Researcher: How does a small protein grip a site made largely of β-strands, where backbone groups need hydrogen bonds and greasy side chains lie beside charged ones? The target is LptC, a bacterial periplasmic protein involved in lipopolysaccharide export.

Target sequence: MFIAVATGCSGGDENSQSSAERSGTTADKIKVYFTEEGKLQAILYASRIEERDKSTFGWDIDVDFFADNDTIPDGGMVADSGIVKKGRGRRKSEVSVFGNVHLTAPDGTELFSDSLRWNPRAQMIESNSQVKIVRGDEVINGVGFVSDASFKKIRIKKVSGKIEQ

Starting minibinder: MKRIRRFKVTATDEDDDKVRLYMIDLTSDKNYQIVIEFDKNSDFPRPIRIARFVAAFLSMLLDEDFKVEVV

Predicted starting complex, target first:
């Protein structure tokens, strides 16, 4: 029976395949709890984190933030993947996330985009991708944005959506 | 807001599925703690790299300037 011999001939795996599987440091099913004075502040999940050179990659990123209620997060962010690049010398690390990015600010403002980047020097969140911002009854679509981390001042570079609520 | 956070691994444990690293901040007046949990079959990432990944996200969203090193 042909189907019964599905284990075919893998007798010659690529050397690069084997090396790639053993290269770099990886961890799966990462869950990180951050507490301050015994109170939960954040939980980060990633299905995988991988070190590559000066960068750390993560996949299936889910971050929850907790303020005064340790059972209900008051904000968060999800993305398909992300990268943290270590800054040189005294420069701070730079964060980028990609794929189905959905961020929820503490005031309930929601942001949807294909990507965003944290600029630690400017202390700004930026993107050049399509963006949708939902705030109360207001929906704004556009391309590109810049915002502070609290989403109190959001500027969309090219507004393209009609606002309807 | 420029602060250097020095985290030390104070304990590790593991069960059938997971490894856990317990880290405390040695220099903060806020007594920060990080617990990192990952699949036991992982390729054993260095705690400093995981801590930097987390700290970068927290710096973005907590409006604090973290720099993490493990002693």
């Amino acid at each position: 029976m042909f189907i019964a011999v599905a284990t075919g001939c893998s007798g010659g795996d690529e050397n690069s395949q084997s090396s790639a599987e053993r290269s770099g440091t990886t961890a799966d099913k990462i869950k990180v709890y951050f507490t301050e004075e015994g109170k939960l502040q954040a939980i980060l999940y990633a299905s995988r984190i991988e070190e590559r050179d000066k960068s750390t990659f993560g996949w299936d990123i889910d971050v929850d933030f907790f303020a005064d209620n340790d059972t209900i997060p008051d904000g968060g962010m999800v993305a398909d993947s992300g990268i943290v690049k270590k800054g040189r010398g005294r420069r701070k690390s730079e964060v980028s996330v990609f794929g189905n990015v959905h961020l929820t600010a503490p005031d309930g403002t929601e942001l949807f985009s294909d990507s965003l980047r944290w600029n630690p020097r400017a202390q700004m969140i930026e993107s050049n991708s399509q963006v949708k911002i939902v705030r109360g009854d207001e929906v704004i679509n556009g391309v590109g944005f810049v915002s502070d981390a609290s989403f109190k001042k959001i500027r969309i570079k090219k507004v393209s959506g009609k606002i309807e609520q | 807001m420029k602060r250097i956070r020095r985290f030390k691994v104070t304990a590790t444990d593991e069960d059938d599925d997971k490894v856990r690293l317990y880290m405390i901040d040695l220099t903060s007046d806020k007594n920060y703690q990080i617990v990192i949990e990952f699949d036991k079959n992982s390729d054993f990432p260095r705690p400093i790299r995981i801590a930097r990944f987390v700290a970068a996200f927290l710096s973005m969203l907590l409006d604090e300037d973290f720099k993490v090193e493990v002693v």

Modeller: Every structure and binding verdict here comes from computation rather than experiment. The binder's third strand pairs with the target backbone, while its helix covers a hydrophobic surface. Residues belong to the binder unless marked as the target's.

Researcher: Helix residue L58 rests against target F34. Is L58P a gain or a loss for binding?

Modeller: A predicted loss, so the starting design remains the incumbent. Proline still touches target F34, but lacks an amide hydrogen and probably disturbs the helix.

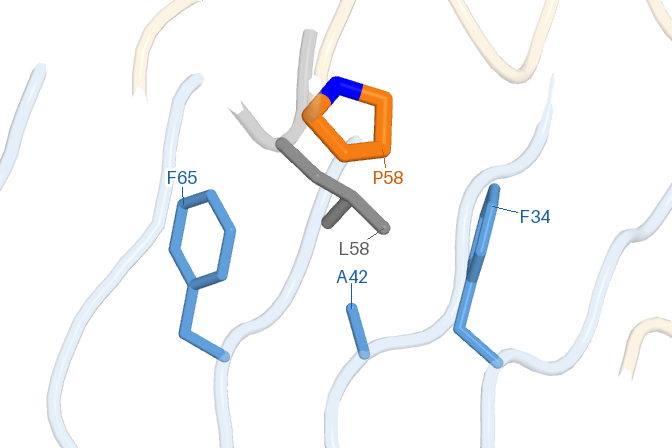
L58P near target F34 and F65, with the old side chain gray, the new one orange and target residues blue. In every panel, a dashed line is a polar contact in that particular model; the text follows the consensus of the predictions, so the two can differ.

Researcher: F38 contacts target A27 and I30, and F44 grazes target T25 and T26. On the helix, F53 and F57 cover a patch including target L44, I49, I61 and V84. Is F38E+F44W+F53E+F57K an improvement?

Modeller: No, a large predicted step backward, with no reliable placement on the target. Burying three charges is probably costly, though no single edit can be blamed.

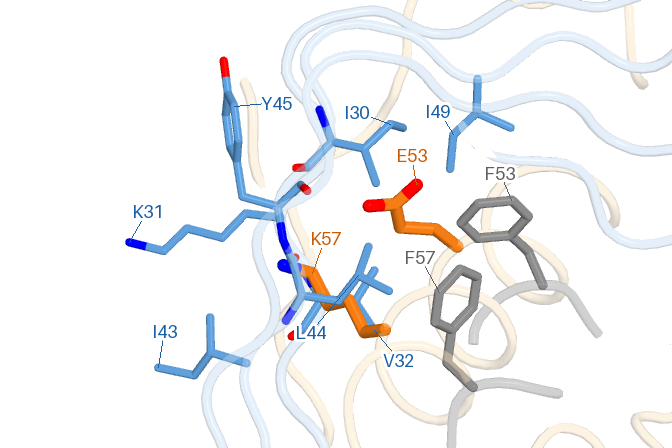
F57K and F53E laid onto the earlier pose, near target V32, L44 and I49.

Researcher: Loop residue N31 makes a backbone hydrogen bond with target E37. Does N31G leave binding increased, decreased or unchanged?

Modeller: Increased in the prediction, making this the incumbent. G31 only brushes target T35 through E37, while K30 moves its packing from target E36 to E37. Glycine may let the loop turn more easily.

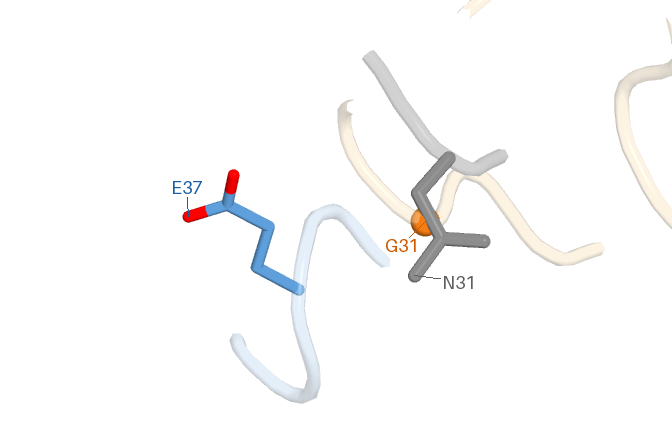
N31G beside target E37, with the old binder laid onto the new pose.

Researcher: I36, on the pairing strand, lies against target V32. Is binding diminished by I36F?

Modeller: Yes, predicted binding is greatly diminished. The ring still meets target V32, but may fit this space less well than a smaller, β-branched side chain.

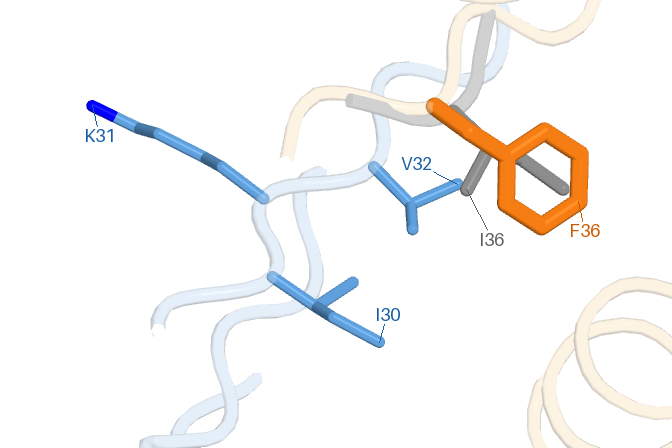
I36F beside target I30, K31 and V32.

Researcher: Y22, on the second strand, has no consistent target contact. How does binding shift, if at all, with Y22D?

Modeller: It shifts far downward in the model. D22 has no lasting contact either, but the binder repositions and K30 loses its hold on target E37. Perhaps tyrosine supports the binder's own fold.

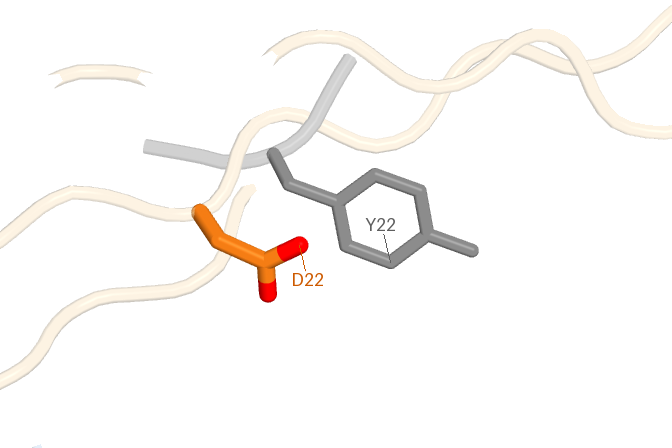
Y22D, with the old binder laid onto the new pose and no target residue close enough to draw.

Researcher: F57 reaches target L44, I61, V84, V95 and V97. Does the F57V candidate hold on as well as the incumbent?

Modeller: Yes, about as well by prediction, and the incumbent stays. Valine keeps only target L44 from that set, suggesting that the ring's reach is dispensable.

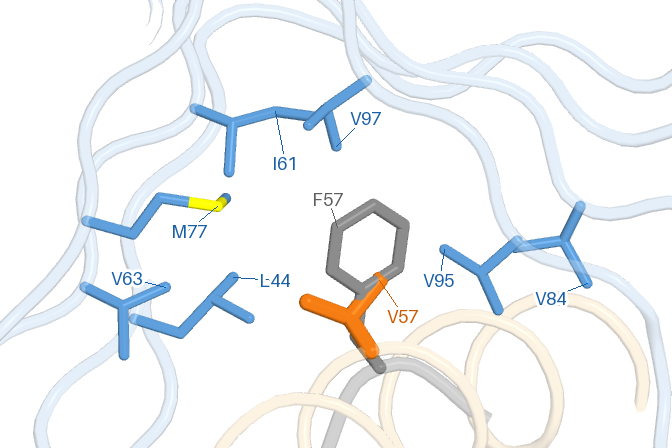
F57V among target L44, I61, V84, V95 and V97.

Researcher: Strand residue D39 pairs its backbone with target D28, bringing two negative charges close. Is D39F a gain or a loss?

Modeller: A computed loss. The backbone bond survives and the ring meets target K29, but S42 and D43 lose contacts. Disturbing that loop may outweigh any relief of repulsion.

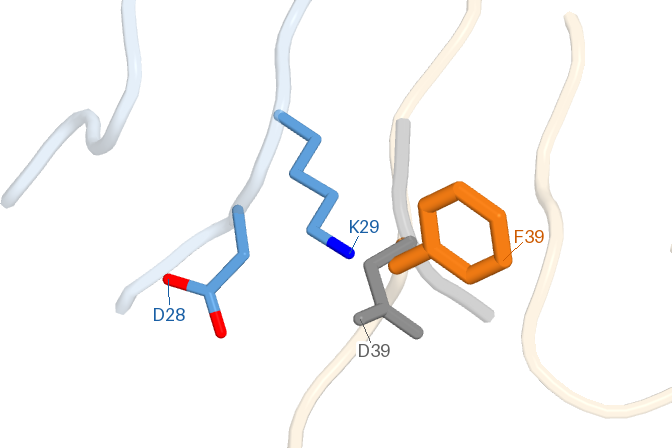
D39F beside target D28 and K29.

Researcher: Loop residue K2 sits near target K92. On the helix, R49 forms a salt bridge with target E51, F57 covers its hydrophobic patch, and L61 touches target V63, F65 and M77. Does K2Q+R49P+F57Y+L61I improve on the incumbent?

Modeller: No, it is a modelled step backward. The pose moves, the salt bridge disappears, Y57 misses target I61 and V97, and I61 retains only target F65. Proline may also strain the helix, but these effects cannot be separated.

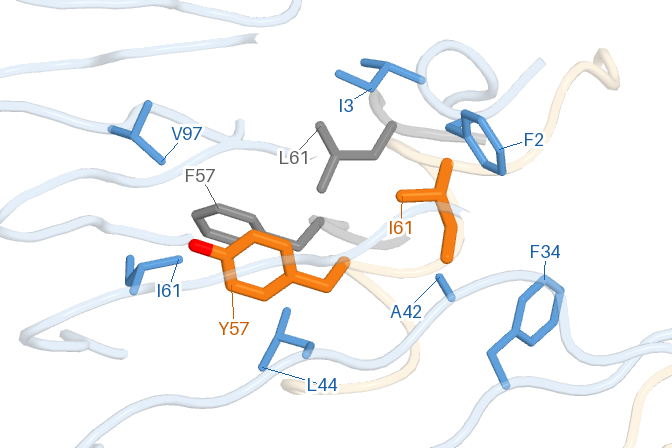
F57Y and L61I near target F34, L44, I61 and V97.

Researcher: Strand residue I34 leans on target F34. How would you classify the effect of I34F?

Modeller: Predicted binding is increased, and the edit carries forward. The new ring meets target F34, while F57 gains target M77 and L58 gains target L44. Aromatic bulk plausibly tightens the shared hydrophobic core.

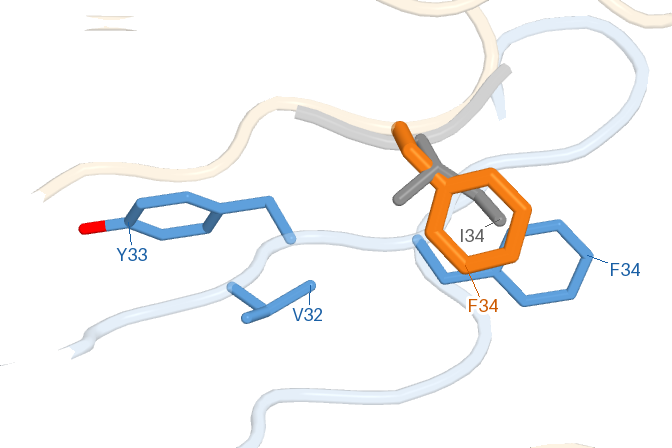
I34F beside target V32, Y33 and F34.

Researcher: K2 now just skims target Q123. Is binding diminished by K2Q alone?

Modeller: Yes, diminished in the prediction. Q2 grazes target R90, and contacts elsewhere are both gained and lost, offering no clear explanation.

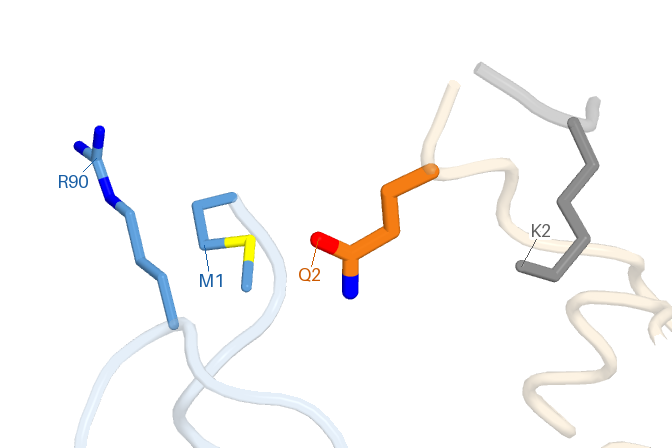
K2Q near target M1 and R90, with the old binder laid onto the new pose.

Researcher: F57 currently contacts target L44, I61, M77, V95 and V97. Does binding shift with F57M?

Modeller: It is predicted to shift downward. Methionine lets go of target I61 and M77. Since valine is tolerated in the earlier design with less contact, methionine's flexibility seems a likelier cost than lost packing alone.

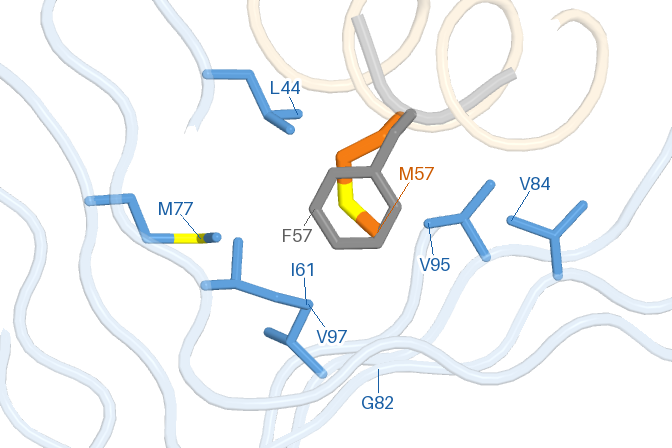
F57M among target L44, I61, M77, V95 and V97.

Researcher: Q33 pairs with target T35, F38 touches target A27 and I30, and D43 bonds to the backbone of target T25 and T26. F57 occupies the same patch. Does Q33R+F38Y+D43N+F57L hold on as well?

Modeller: Yes, and even better by prediction, so it becomes the incumbent. R33 keeps its backbone bond, Y38 its packing, and N43 the bond to target T26. L57 touches target L44 and I61, while F44 settles against target T25 and T26. Better loop seating may help, but no edit earns individual credit.

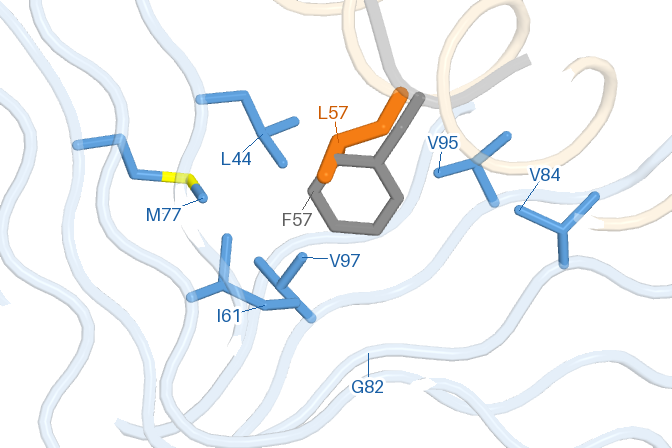
F57L near target L44, I61 and M77.

Researcher: K2 lightly touches target W118 and Q123 in this incumbent. Is K2T a gain or a loss?

Modeller: A large predicted loss. Threonine makes no persistent contact, F53 loses target I83, and R52 approaches the likewise positive target K86. These changes hardly explain so large a drop.

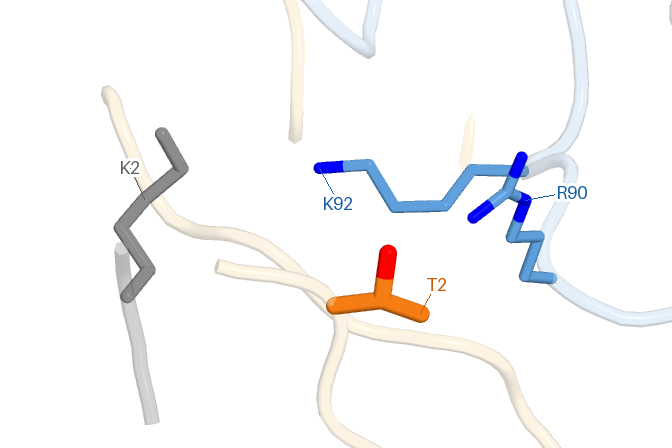
K2T near target R90 and K92, with the old binder laid onto the new pose.

Researcher: G31 and D39 bond to the backbone of target E37 and D28, respectively. I36 meets target V32, and helix residue A56 meets target V84. Is G31Y+I36W+D39N+A56I an improvement?

Modeller: No, it is predicted to be far worse, and no dependable pose emerges. Crowding is plausible, consistent with I36F, although the culprit is not isolated.

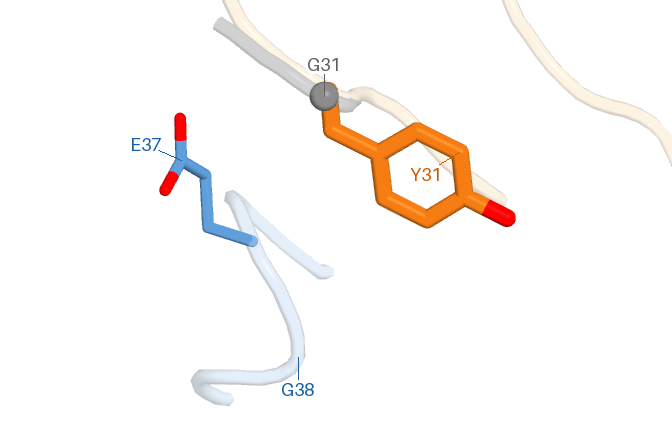
G31Y laid onto the earlier pose, beside target E37 and G38.

Researcher: E37 and D39 pair with target K31 and D28. F44 spans target T25 to A27 and I49 to E51, while F66, on the fourth strand, touches target F34. How would you classify E37D+D39L+F44E+F66Y?

Modeller: Computed binding is decreased. Both backbone bonds persist and Y66 still meets target F34, but E44 merely brushes target T25 and T26. Losing that ring's packing may contribute.

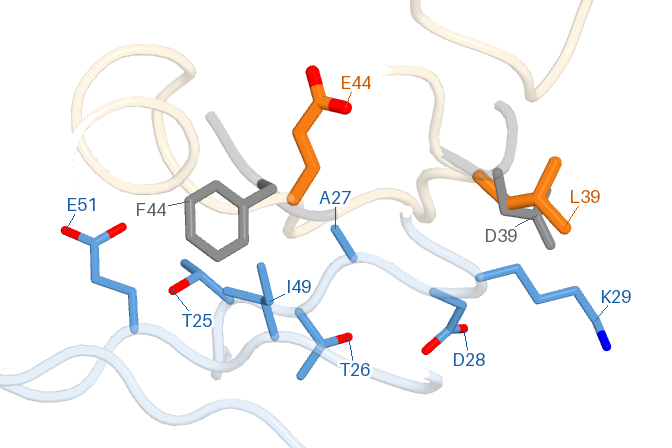
F44E and D39L near target T25 through K29, I49 and E51.

Researcher: M1 grazes target Q123, and F34 contacts target V32 and F34. L57 touches target L44 and I61, and M60 lies against target V95, W118 and I125. Is binding diminished by M1F+F34N+L57I+M60E?

Modeller: Yes, sharply in the model, and the pose changes. F1 and I57 lack stable contacts, N34 hydrogen-bonds to target T35, and E60 turns to target K92 and S93. The new polar bonds probably cannot repay the lost hydrophobic burial.

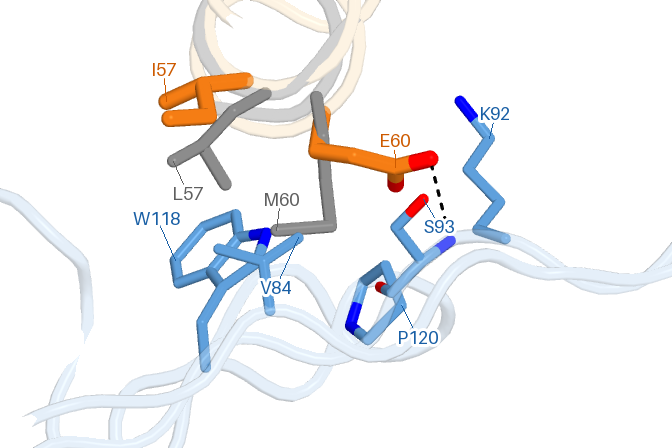
M60E and L57I near target V84, K92, S93 and W118, with the old binder laid onto the new pose.

Researcher: Which candidate is best overall?

Modeller: The one carrying N31G+Q33R+I34F+F38Y+D43N+F57L, predicted to bind far better than the start, with a confidently modelled interface.

Final sequence: MKRIRRFKVTATDEDDDKVRLYMIDLTSDKGYRFVIEYDKNSNFPRPIRIARFVAALLSMLLDEDFKVEVV

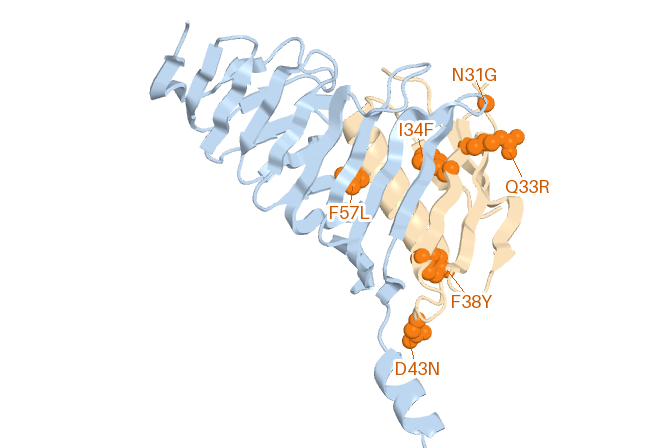
The final complex, with the target pale blue, the binder pale orange and side chains that differ from the start as orange spheres.

Researcher: What does this target want from a binder?

Modeller: The predictions favor a strand whose positions 33, 35, 37 and 39 pair with the backbone of target T35, Y33, K31 and D28. They prefer glycine in the loop at 31, phenylalanine at 34 against target V32 and F34, isoleucine at 36 and aspartate at 39. Rings at 38 and 44 cover the region around target A27.

On the helix, the favored design offers hydrophobic side chains at 53, 57, 58, 60 and 61, with R49 meeting target E51. Position 57 need not be aromatic, though methionine fares worse than phenylalanine.

The predictions argue against proline in the helix, extra bulk at 36 and, judging from combined edits, charges on the hydrophobic face. They also favor keeping K2 and Y22, despite how little either touches the target.